# Reading an antibody interface on a phage tail protein, variant by variant

The target is a phage tail protein, or possibly one domain of it: MAFKAKLVVAGKERNILSVDYGMLQETDASGRPSSISRGGKIHITVESTGDTDLFEWMTNSFERKDGSIVFLKRDSEATLKELKFKEAYIVKYQEDFDATGNQPLKETFTLSAKEIELGTGKHVNEWV

The starting binder is an antibody Fv, made of VH and VL: VH: EVQLVESGGGLVQPGGSLRLSCAASGFGLFFSVIHWVRQAPGKGLEWVASIFVVIDDTSYADSVKGRFTISADTSKNTAYLQMNSLRAEDTAVYYCARDLGPVSGEISTVMAYWGQGTLVTVSS VL: DIQMTQSPSSLSASVGDRVTITCRASQSIDDELAWYQQKPGKAPKLLIYSASTLQSGVPSRFSGSRSGTDFTLTISSLQPEDFATYYCQQDYSDTLTFGQGTKVEIK

Folding the sequences together gives this model.
Amino acid sequence: MAFKAKLVVAGKERNILSVDYGMLQETDASGRPSSISRGGKIHITVESTGDTDLFEWMTNSFERKDGSIVFLKRDSEATLKELKFKEAYIVKYQEDFDATGNQPLKETFTLSAKEIELGTGKHVNEWV
Amino acid sequence: EVQLVESGGGLVQPGGSLRLSCAASGFGLFFSVIHWVRQAPGKGLEWVASIFVVIDDTSYADSVKGRFTISADTSKNTAYLQMNSLRAEDTAVYYCARDLGPVSGEISTVMAYWGQGTLVTVSS
Amino acid sequence: DIQMTQSPSSLSASVGDRVTITCRASQSIDDELAWYQQKPGKAPKLLIYSASTLQSGVPSRFSGSRSGTDFTLTISSLQPEDFATYYCQQDYSDTLTFGQGTKVEIK
Repeated sequence: MAFKAKLVVAGKERNILSVDYGMLQETDASGRPSSISRGGKIHITVESTGDTDLFEWMTNSFERKDGSIVFLKRDSEATLKELKFKEAYIVKYQEDFDATGNQPLKETFTLSAKEIELGTGKHVNEWV
Repeated sequence: EVQLVESGGGLVQPGGSLRLSCAASGFGLFFSVIHWVRQAPGKGLEWVASIFVVIDDTSYADSVKGRFTISADTSKNTAYLQMNSLRAEDTAVYYCARDLGPVSGEISTVMAYWGQGTLVTVSS
Repeated sequence: DIQMTQSPSSLSASVGDRVTITCRASQSIDDELAWYQQKPGKAPKLLIYSASTLQSGVPSRFSGSRSGTDFTLTISSLQPEDFATYYCQQDYSDTLTFGQGTKVEIK
């Protein structure tokens, strides 16, 4: 059994090639964990769609977007669940090309979202 | 760098309950598929349960359905196996395992990373 | 459930021997089969996935192949560290299943 994921943002779908989740605990000046726990970041690699939309999102430091990560089974292509994110901005961006292989252009970036919601009734985290 | 560490095994009477933990490090659990696999003494491997954590998509072997529950707490980066109504035949070393990661844009259910196991003994 | 039948259940071999282990699925599973190695007192280790793809860090003496519902693990030249129990496992279905195992012992 295999699962697929797609990024849906700004009216476009992109195939997710990899996705990972990280948590960051900030420390105060003494090196101890702060009383404010910051949400994690989603690290995503997608197949490029040939536009500059993600790059432009990254370079506009004040631009926040809503979107989703759609999970589906490989065979049915039916949506299993949708992980919605709100008020997200890209905090890291990299574009990769592998001239030695048949791989498509890839865009790797890190999202920081204020809220993430799973489906219609599950709230996962509130992020900074 | 990927590590899984099981805990919570021990001796329990038939009909009892036990909760196993699988603490993950070096990766985030949220987008992972986590499995529990058991091995009775001197026997082969038997799959028990799986969860795709982000969507809470669970599956169970028929032998444990209705008695065992797989779950995860992403804030602690830990998966769990709640085992109820335990029987002598549930005696085994219990391993947790993680998927291979994305391959060609798909998240496989292949068990690429394994913990060391924790022993559960169900005996009167 | 999809049954996975391994053969043989055990074998004895010498260092340098070519070893072949067979696993048969009770139905078509495409290439969705993995091979694991397990040493006594240790967790299983993934060797091969998708029937024939070698996991990173696994020596090239290991190979896998498929013919219909028959899957084969081959060790081209057995080494001392290869004495272990080997399991096949299908991941085609939501309900995963392992073969019974094949113990490879020193002759």

Numbering runs sequentially along each chain rather than by an antibody scheme. Binder residues carry a VH or VL prefix, and residues without one belong to the target. All structures and changes in binding described here come from computation, and none is measured.

The site is mostly strand surface, with hydrophobic side chains such as F3, V19, Y21, I42, F71 and L83 alongside the charged K4, D20 and K73. Loops contribute M1, A2 and R74. At the start, CDR-H1 lies over V19 to Y21, CDR-H2 faces F3 and F71, and CDR-H3 runs along the target's N-terminus and reaches S18. VL meets M1, K73 and R74. Each variant is made from the parent sequence, meaning the best design so far, and compared with it.

## 1. VH I107H

Changing I to H at position 107 of VH reduces predicted binding. In the parent, this CDR-H3 residue packs against F3 and makes a backbone-to-backbone hydrogen bond with it. The variant has no reliable pose, so its contacts cannot be read. Histidine keeps the same backbone groups, which suggests that the trouble is its polar ring beside a hydrophobic partner. The isoleucine stays.

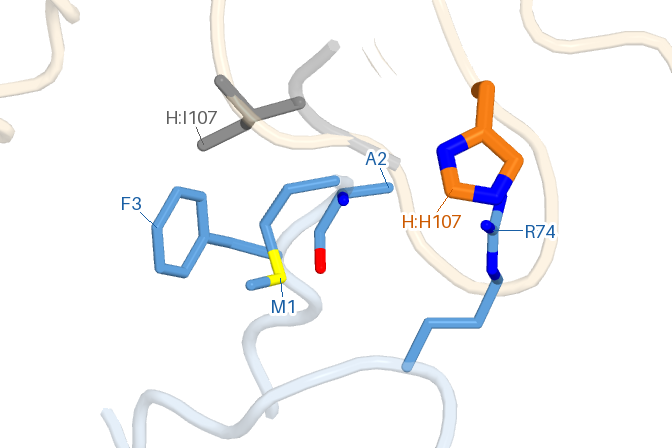
VH I107H overlaid on the parent pose near M1, A2, F3 and R74, with the old side chain in gray, the new one in orange and target residues in blue. Dashes in these pictures mark polar contacts in a single prediction; the text goes by what most predictions agree on, which may be fewer bonds.

## 2. VH F52W and P102I

This variant combines F to W at position 52 with P to I at position 102, both in VH, and is predicted to bind far worse. VH F52 in CDR-H2 normally sits against the rings of F3 and F71, while VH P102 in CDR-H3 rests on S18. After the change, the model cannot place the antibody with confidence. Tryptophan may be too bulky for that aromatic cluster, or losing proline may loosen the loop, and the pair cannot tell us which. Neither is kept.

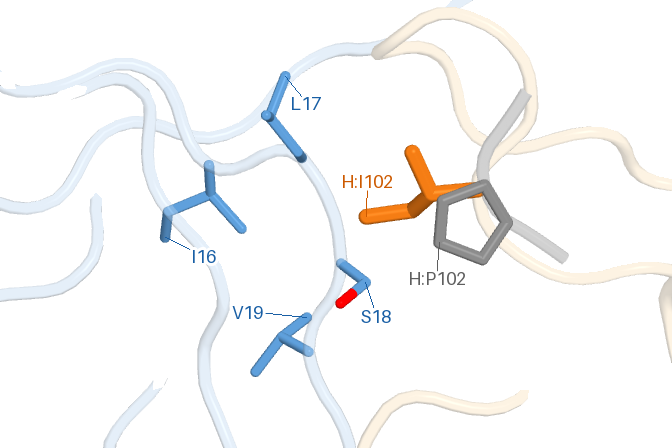
VH P102I beside target residues I16, L17, S18 and V19.

## 3. VH F30Y and F31N

With F to Y at position 30 and F to N at position 31 of VH, computed binding goes down sharply. In the parent's CDR-H1, VH F30 contacts Y21, L83 and V124, and VH F31 is nestled among V19, D20, Y21, I42, F71 and L83. No dependable pose emerges for the variant. Putting a small amide into such a hydrophobic pocket is the likelier cause, though the added hydroxyl at VH position 30 could contribute. The parent is retained.

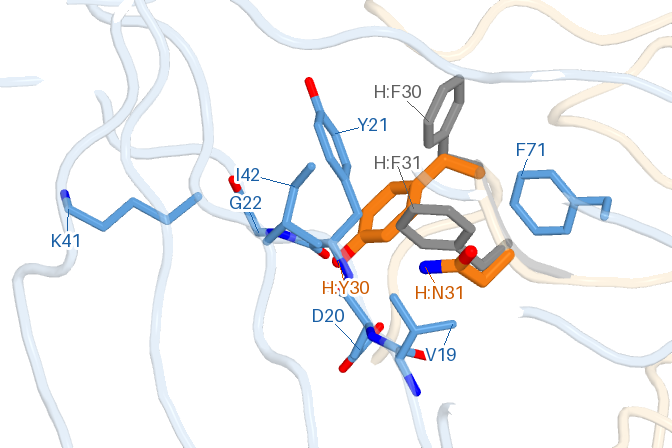
VH F30Y and F31N overlaid on the parent pose, with target residues including V19, D20, Y21, I42 and F71.

## 4. VL Y92F

Predicted binding is essentially unchanged by Y to F at position 92 of VL. Either ring only grazes M1 from CDR-L3, so the hydroxyl appears to add little here. The tyrosine remains.

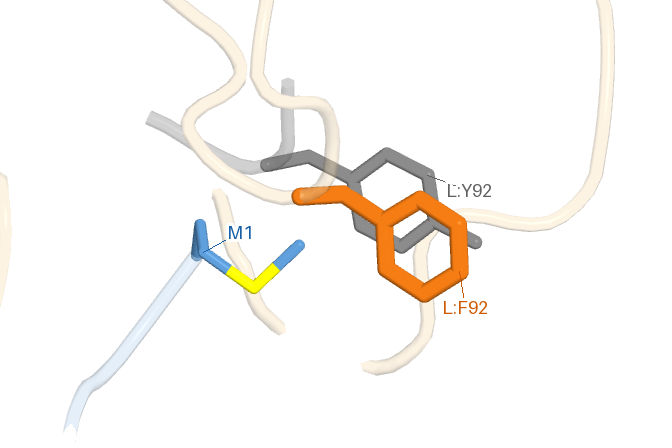
VL Y92F next to target M1.

## 5. VH D99N

The substitution D to N at position 99 of VH improves predicted binding. Neither side chain makes a persistent contact with the target, so the contacts do not explain the gain. Asparagine keeps roughly the same shape without the negative charge, which might suit the base of CDR-H3, but that is conjecture. This variant becomes the parent sequence.

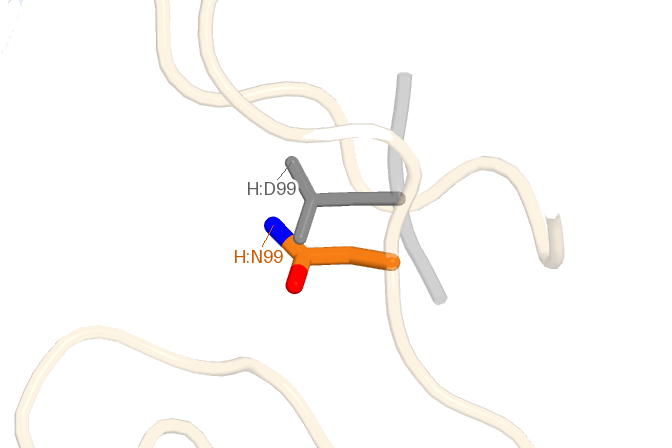
VH D99N, with no target residue close enough to be drawn.

## 6. VL D91Y

Swapping D to Y at position 91 of VL leaves the design ranked about level with the parent. Both residues hydrogen-bond to M1 backbone to backbone, which probably explains why such different side chains are tolerated. VL Y92 also picks up a backbone bond to M1, and VH D57 settles against F3, without a net benefit. The substitution is not carried forward.

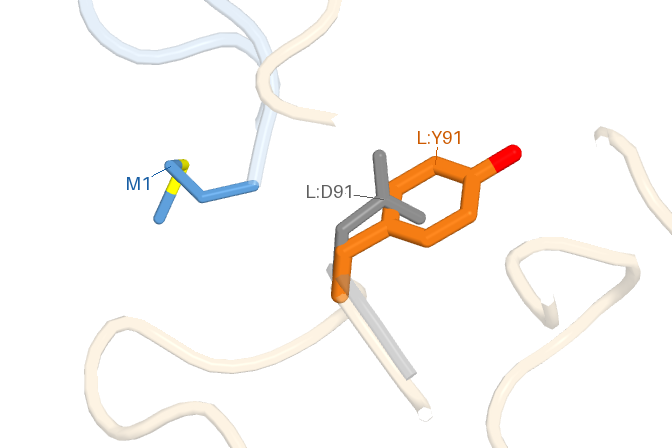
VL D91Y beside target M1.

## 7. VL D94E

For D to E at position 94 of VL, computed binding holds about steady. The longer glutamate preserves the salt bridge to K73 and adds packing on M1, while VH T109 loses its backbone-to-backbone bond to M1. K73 seems to accept either length of acid. The parent keeps its aspartate.

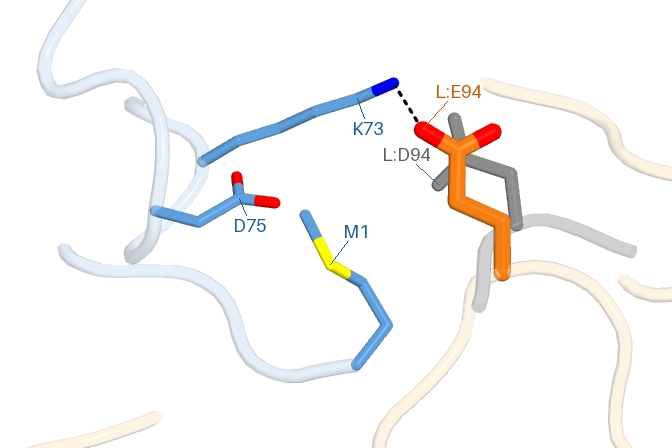
VL D94E with target residues M1, K73 and D75.

## 8. VH D57S and VL S93I

Pairing D to S at position 57 of VH with S to I at position 93 of VL gives a predicted loss. VH D57 brushes F3, whereas the serine has no lasting contact. VL position 93 only skims M1, before and after. The clearer differences are nearby, where the salt bridge from VL D94 to K73 and the backbone-to-backbone bond from VH T109 to M1 both disappear. The cost may therefore be indirect, and it cannot be assigned to either substitution. Both are discarded.

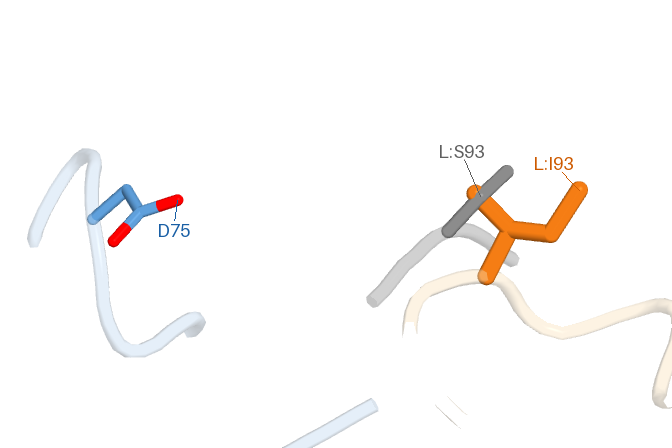
VL S93I near target D75.

## 9. VH F52M and I107S

A variant with F to M at position 52 and I to S at position 107 of VH ranks far worse. Both original side chains press on F3, and VH F52 also meets F71. The resulting pose is too uncertain to interpret. Methionine gives up the flat ring and serine gives up most of the nonpolar bulk, so the pair plausibly strips away much of the packing around F3. The parent stands.

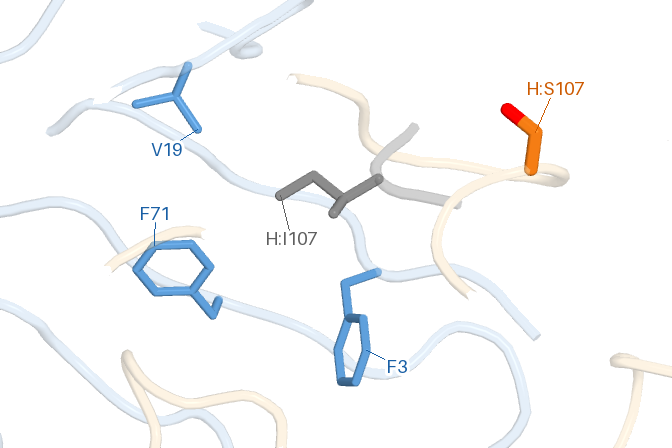
VH I107S overlaid on the parent pose beside F3, V19 and F71.

## 10. VH F30D and VL D91I

Here F to D at position 30 of VH accompanies D to I at position 91 of VL, and predicted binding barely moves. VH D30 still touches Y21 but gives up the phenylalanine's contact with L83. VL I91 keeps the backbone bond to M1. Elsewhere, VH D57 gains F3, VH P102 gains L17, and VL S93 forms a backbone-to-backbone bond with M1 as VH T109 loses one.

Compensation is possible, but VH position 30 seems able to do without its ring, which points further toward VH F31 as the sensitive residue in variant 3. Neither substitution is adopted.

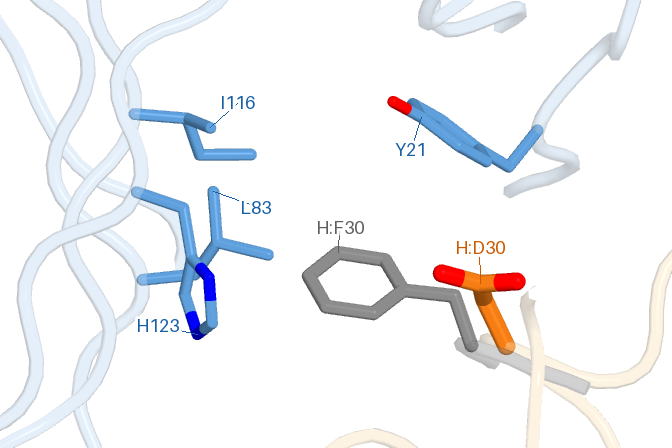
VH F30D among target residues Y21, L83, I116 and H123.

## 11. VH F52L and I55M

Making F to L at position 52 and I to M at position 55 of VH produces a large predicted loss. In the parent, VH F52 covers F3 and F71, and VH I55 packs against F71, K81 and L118. The variant yields no trustworthy binding mode. Since both replacements are hydrophobic, this part of the site probably needs a particular shape as well as nonpolar surface. Both original residues stay.

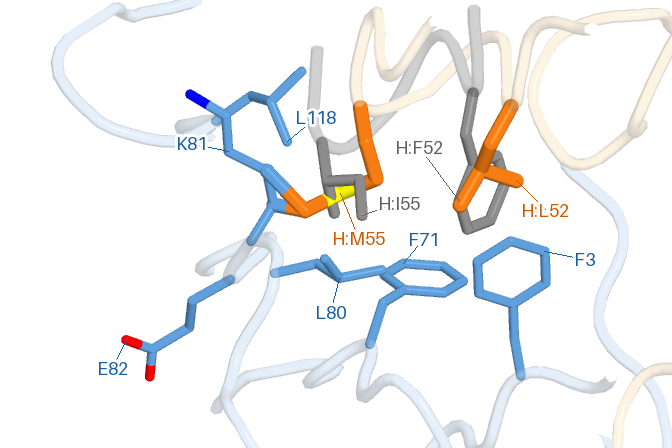
VH F52L and I55M with target residues including F3, F71, L80, K81 and L118.

## 12. VH F31Y and F52L

The combination of F to Y at position 31 and F to L at position 52 of VH is predicted to bind worse. The pose shifts. VH Y31 retains only V19 from the pocket that the phenylalanine fills, and VH L52 keeps F3 but lets go of F71. VH F30 also loses L83, VH P102 loses S18, and VH T109 loses its backbone-to-backbone bond to M1, although VH I55 gains a backbone hydrogen bond to K81.

A hydroxyl may fit poorly in the pocket, and leucine may be too small to span both target rings. The effects cannot be separated, and the variant is dropped.

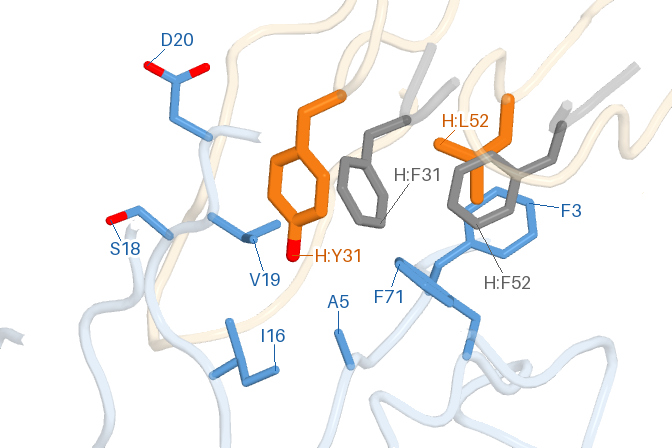
VH F31Y and F52L with target residues including F3, V19, D20 and F71.

## 13. VH P102M and I107F

Computed binding goes up with P to M at position 102 and I to F at position 107 of VH. Where proline reaches only S18, methionine lies along I16, L17 and S18. VH F107 preserves the backbone bond and packing with F3 and extends to K4, A5, V19 and F71. VH D57 gains F3 and VL Y92 gains a backbone bond to M1, while VH T109 releases its hydrogen bonds to M1 and its packing on F3.

Both new side chains cover more of the target, so either or both may supply the gain. Set against variant 1, the result suggests that VH position 107 has room for a ring, provided it is nonpolar. Both substitutions enter the parent sequence.

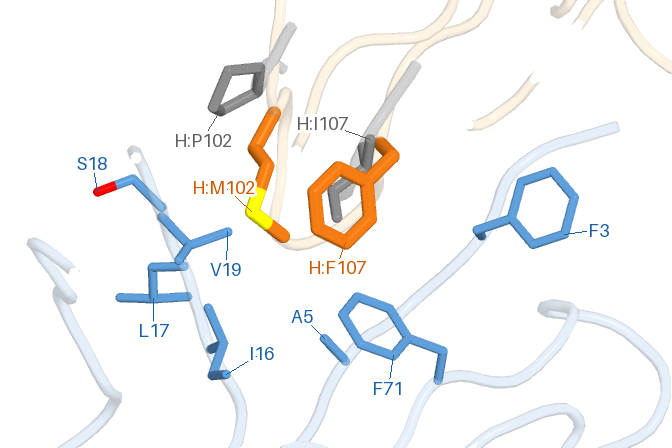
VH P102M and I107F against target residues F3, A5, I16, L17, S18, V19 and F71.

## 14. VH G105D and VL Y92M

With G to D at position 105 of VH and Y to M at position 92 of VL, the design ranks worse. The glycine sits at the fringe of K4, I16 and L17, and its replacement forms a salt bridge with K4. However, VH F107 loses K4 and A5, and VL M92 merely brushes M1 and R74, without the tyrosine's backbone bond to M1.

New contacts from VH V54 to L83, VH I55 to K81 and VH T109 to M1 do not make up the difference. The salt bridge may come at the expense of neighboring packing, though the VL substitution could equally be responsible. Neither is retained.

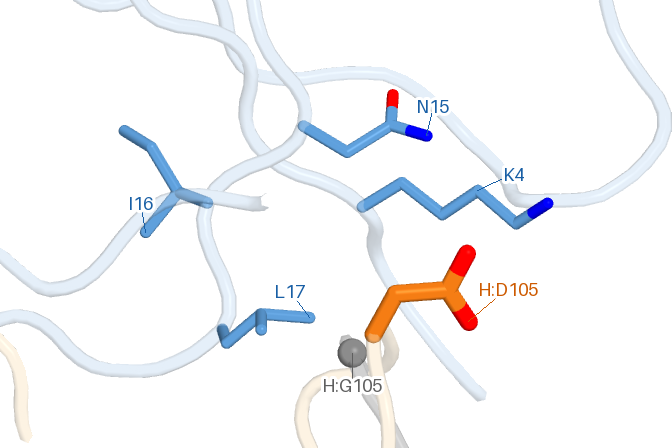
VH G105D near target residues K4, N15, I16 and L17.

## 15. VL E32D

Shortening E to D at position 32 of VL makes no appreciable difference to predicted binding. Either acid in CDR-L1 forms a salt bridge with R74, suggesting that charge matters more than reach. VH E106 and VH F107 lose their packing on K4 with little apparent cost. The glutamate stays.

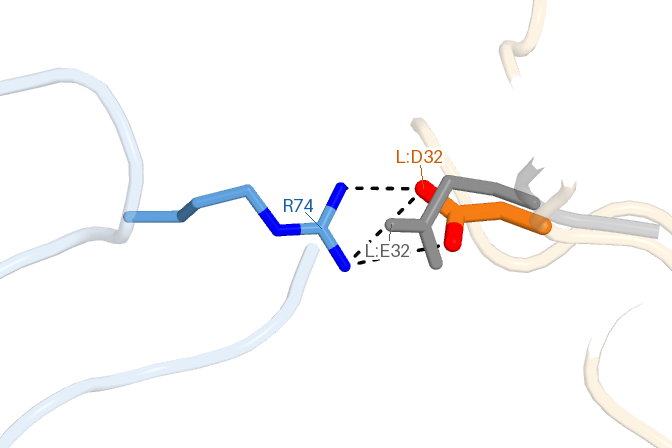
VL E32D beside target R74.

## 16. VH G28S and S32K

Introducing G to S at position 28 and S to K at position 32 of VH brings a predicted gain. VH S28 packs against Y21, which the glycine hardly reaches. VH S32 has no stable target contact, but the long, positive lysine forms a salt bridge with D20. These additions flank VH F31, which keeps its pocket contacts, and their individual shares are unknown. Both are carried forward.

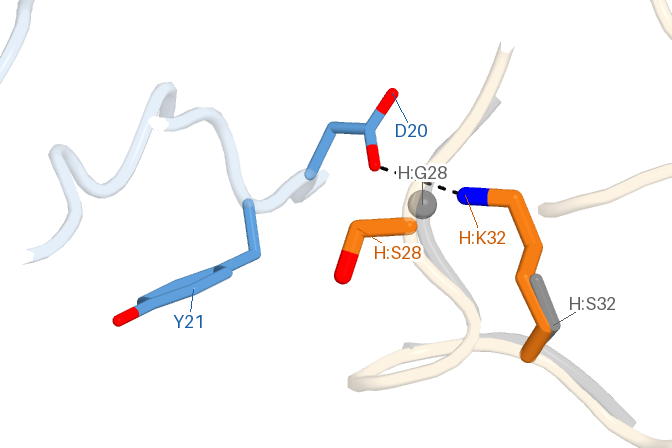
VH G28S and S32K with target residues D20 and Y21.

## The resulting design

Variant 16 is the best design overall: VH: EVQLVESGGGLVQPGGSLRLSCAASGFSLFFKVIHWVRQAPGKGLEWVASIFVVIDDTSYADSVKGRFTISADTSKNTAYLQMNSLRAEDTAVYYCARNLGMVSGEFSTVMAYWGQGTLVTVSS VL: DIQMTQSPSSLSASVGDRVTITCRASQSIDDELAWYQQKPGKAPKLLIYSASTLQSGVPSRFSGSRSGTDFTLTISSLQPEDFATYYCQQDYSDTLTFGQGTKVEIK

It carries G28S, S32K, D99N, P102M and I107F, all in VH. It is predicted to bind far better than the starting antibody, and its interface is modelled with confidence.

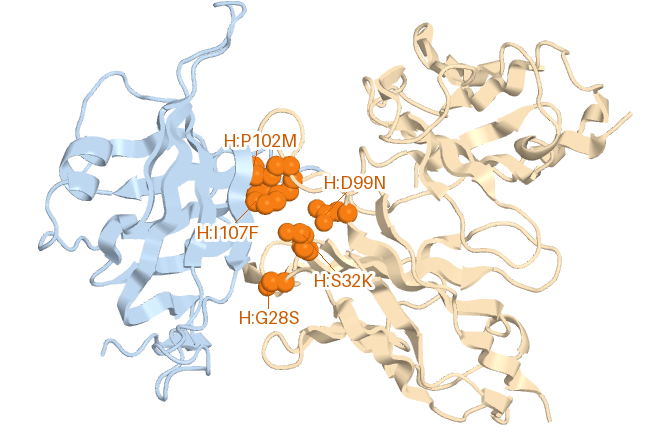
The whole final complex, with the target in pale blue, the binder in pale orange and side chains that differ from the start as orange spheres.

## What this target wants from a binder

The predictions favor well-fitted hydrophobic cover over F3, V19, I42, F71 and L83. Phenylalanines at VH positions 31, 52 and 107 provide most of it, supported by VH V54 and VH I55, while a long nonpolar side chain at VH position 102 follows I16 to S18. Backbone hydrogen bonds secure the target's N-terminus, from VH position 107 to F3 and from CDR-L3 to M1.

Around that core, the favored design matches charges. VH K32 faces D20, VH E106 and VL E32 face R74, and VL D94 faces K73, with either acid tolerated at those VL positions. It also has serine at VH position 28 against Y21 and prefers neutral asparagine to aspartate at VH position 99. VL position 91, and apparently VH position 30, are more permissive.

The predictions argue against polar residues at VH positions 31 and 107 and against replacing VH F52, although most of that evidence comes from paired substitutions. They also caution against adding a salt bridge when existing packing or backbone bonds are lost along with it.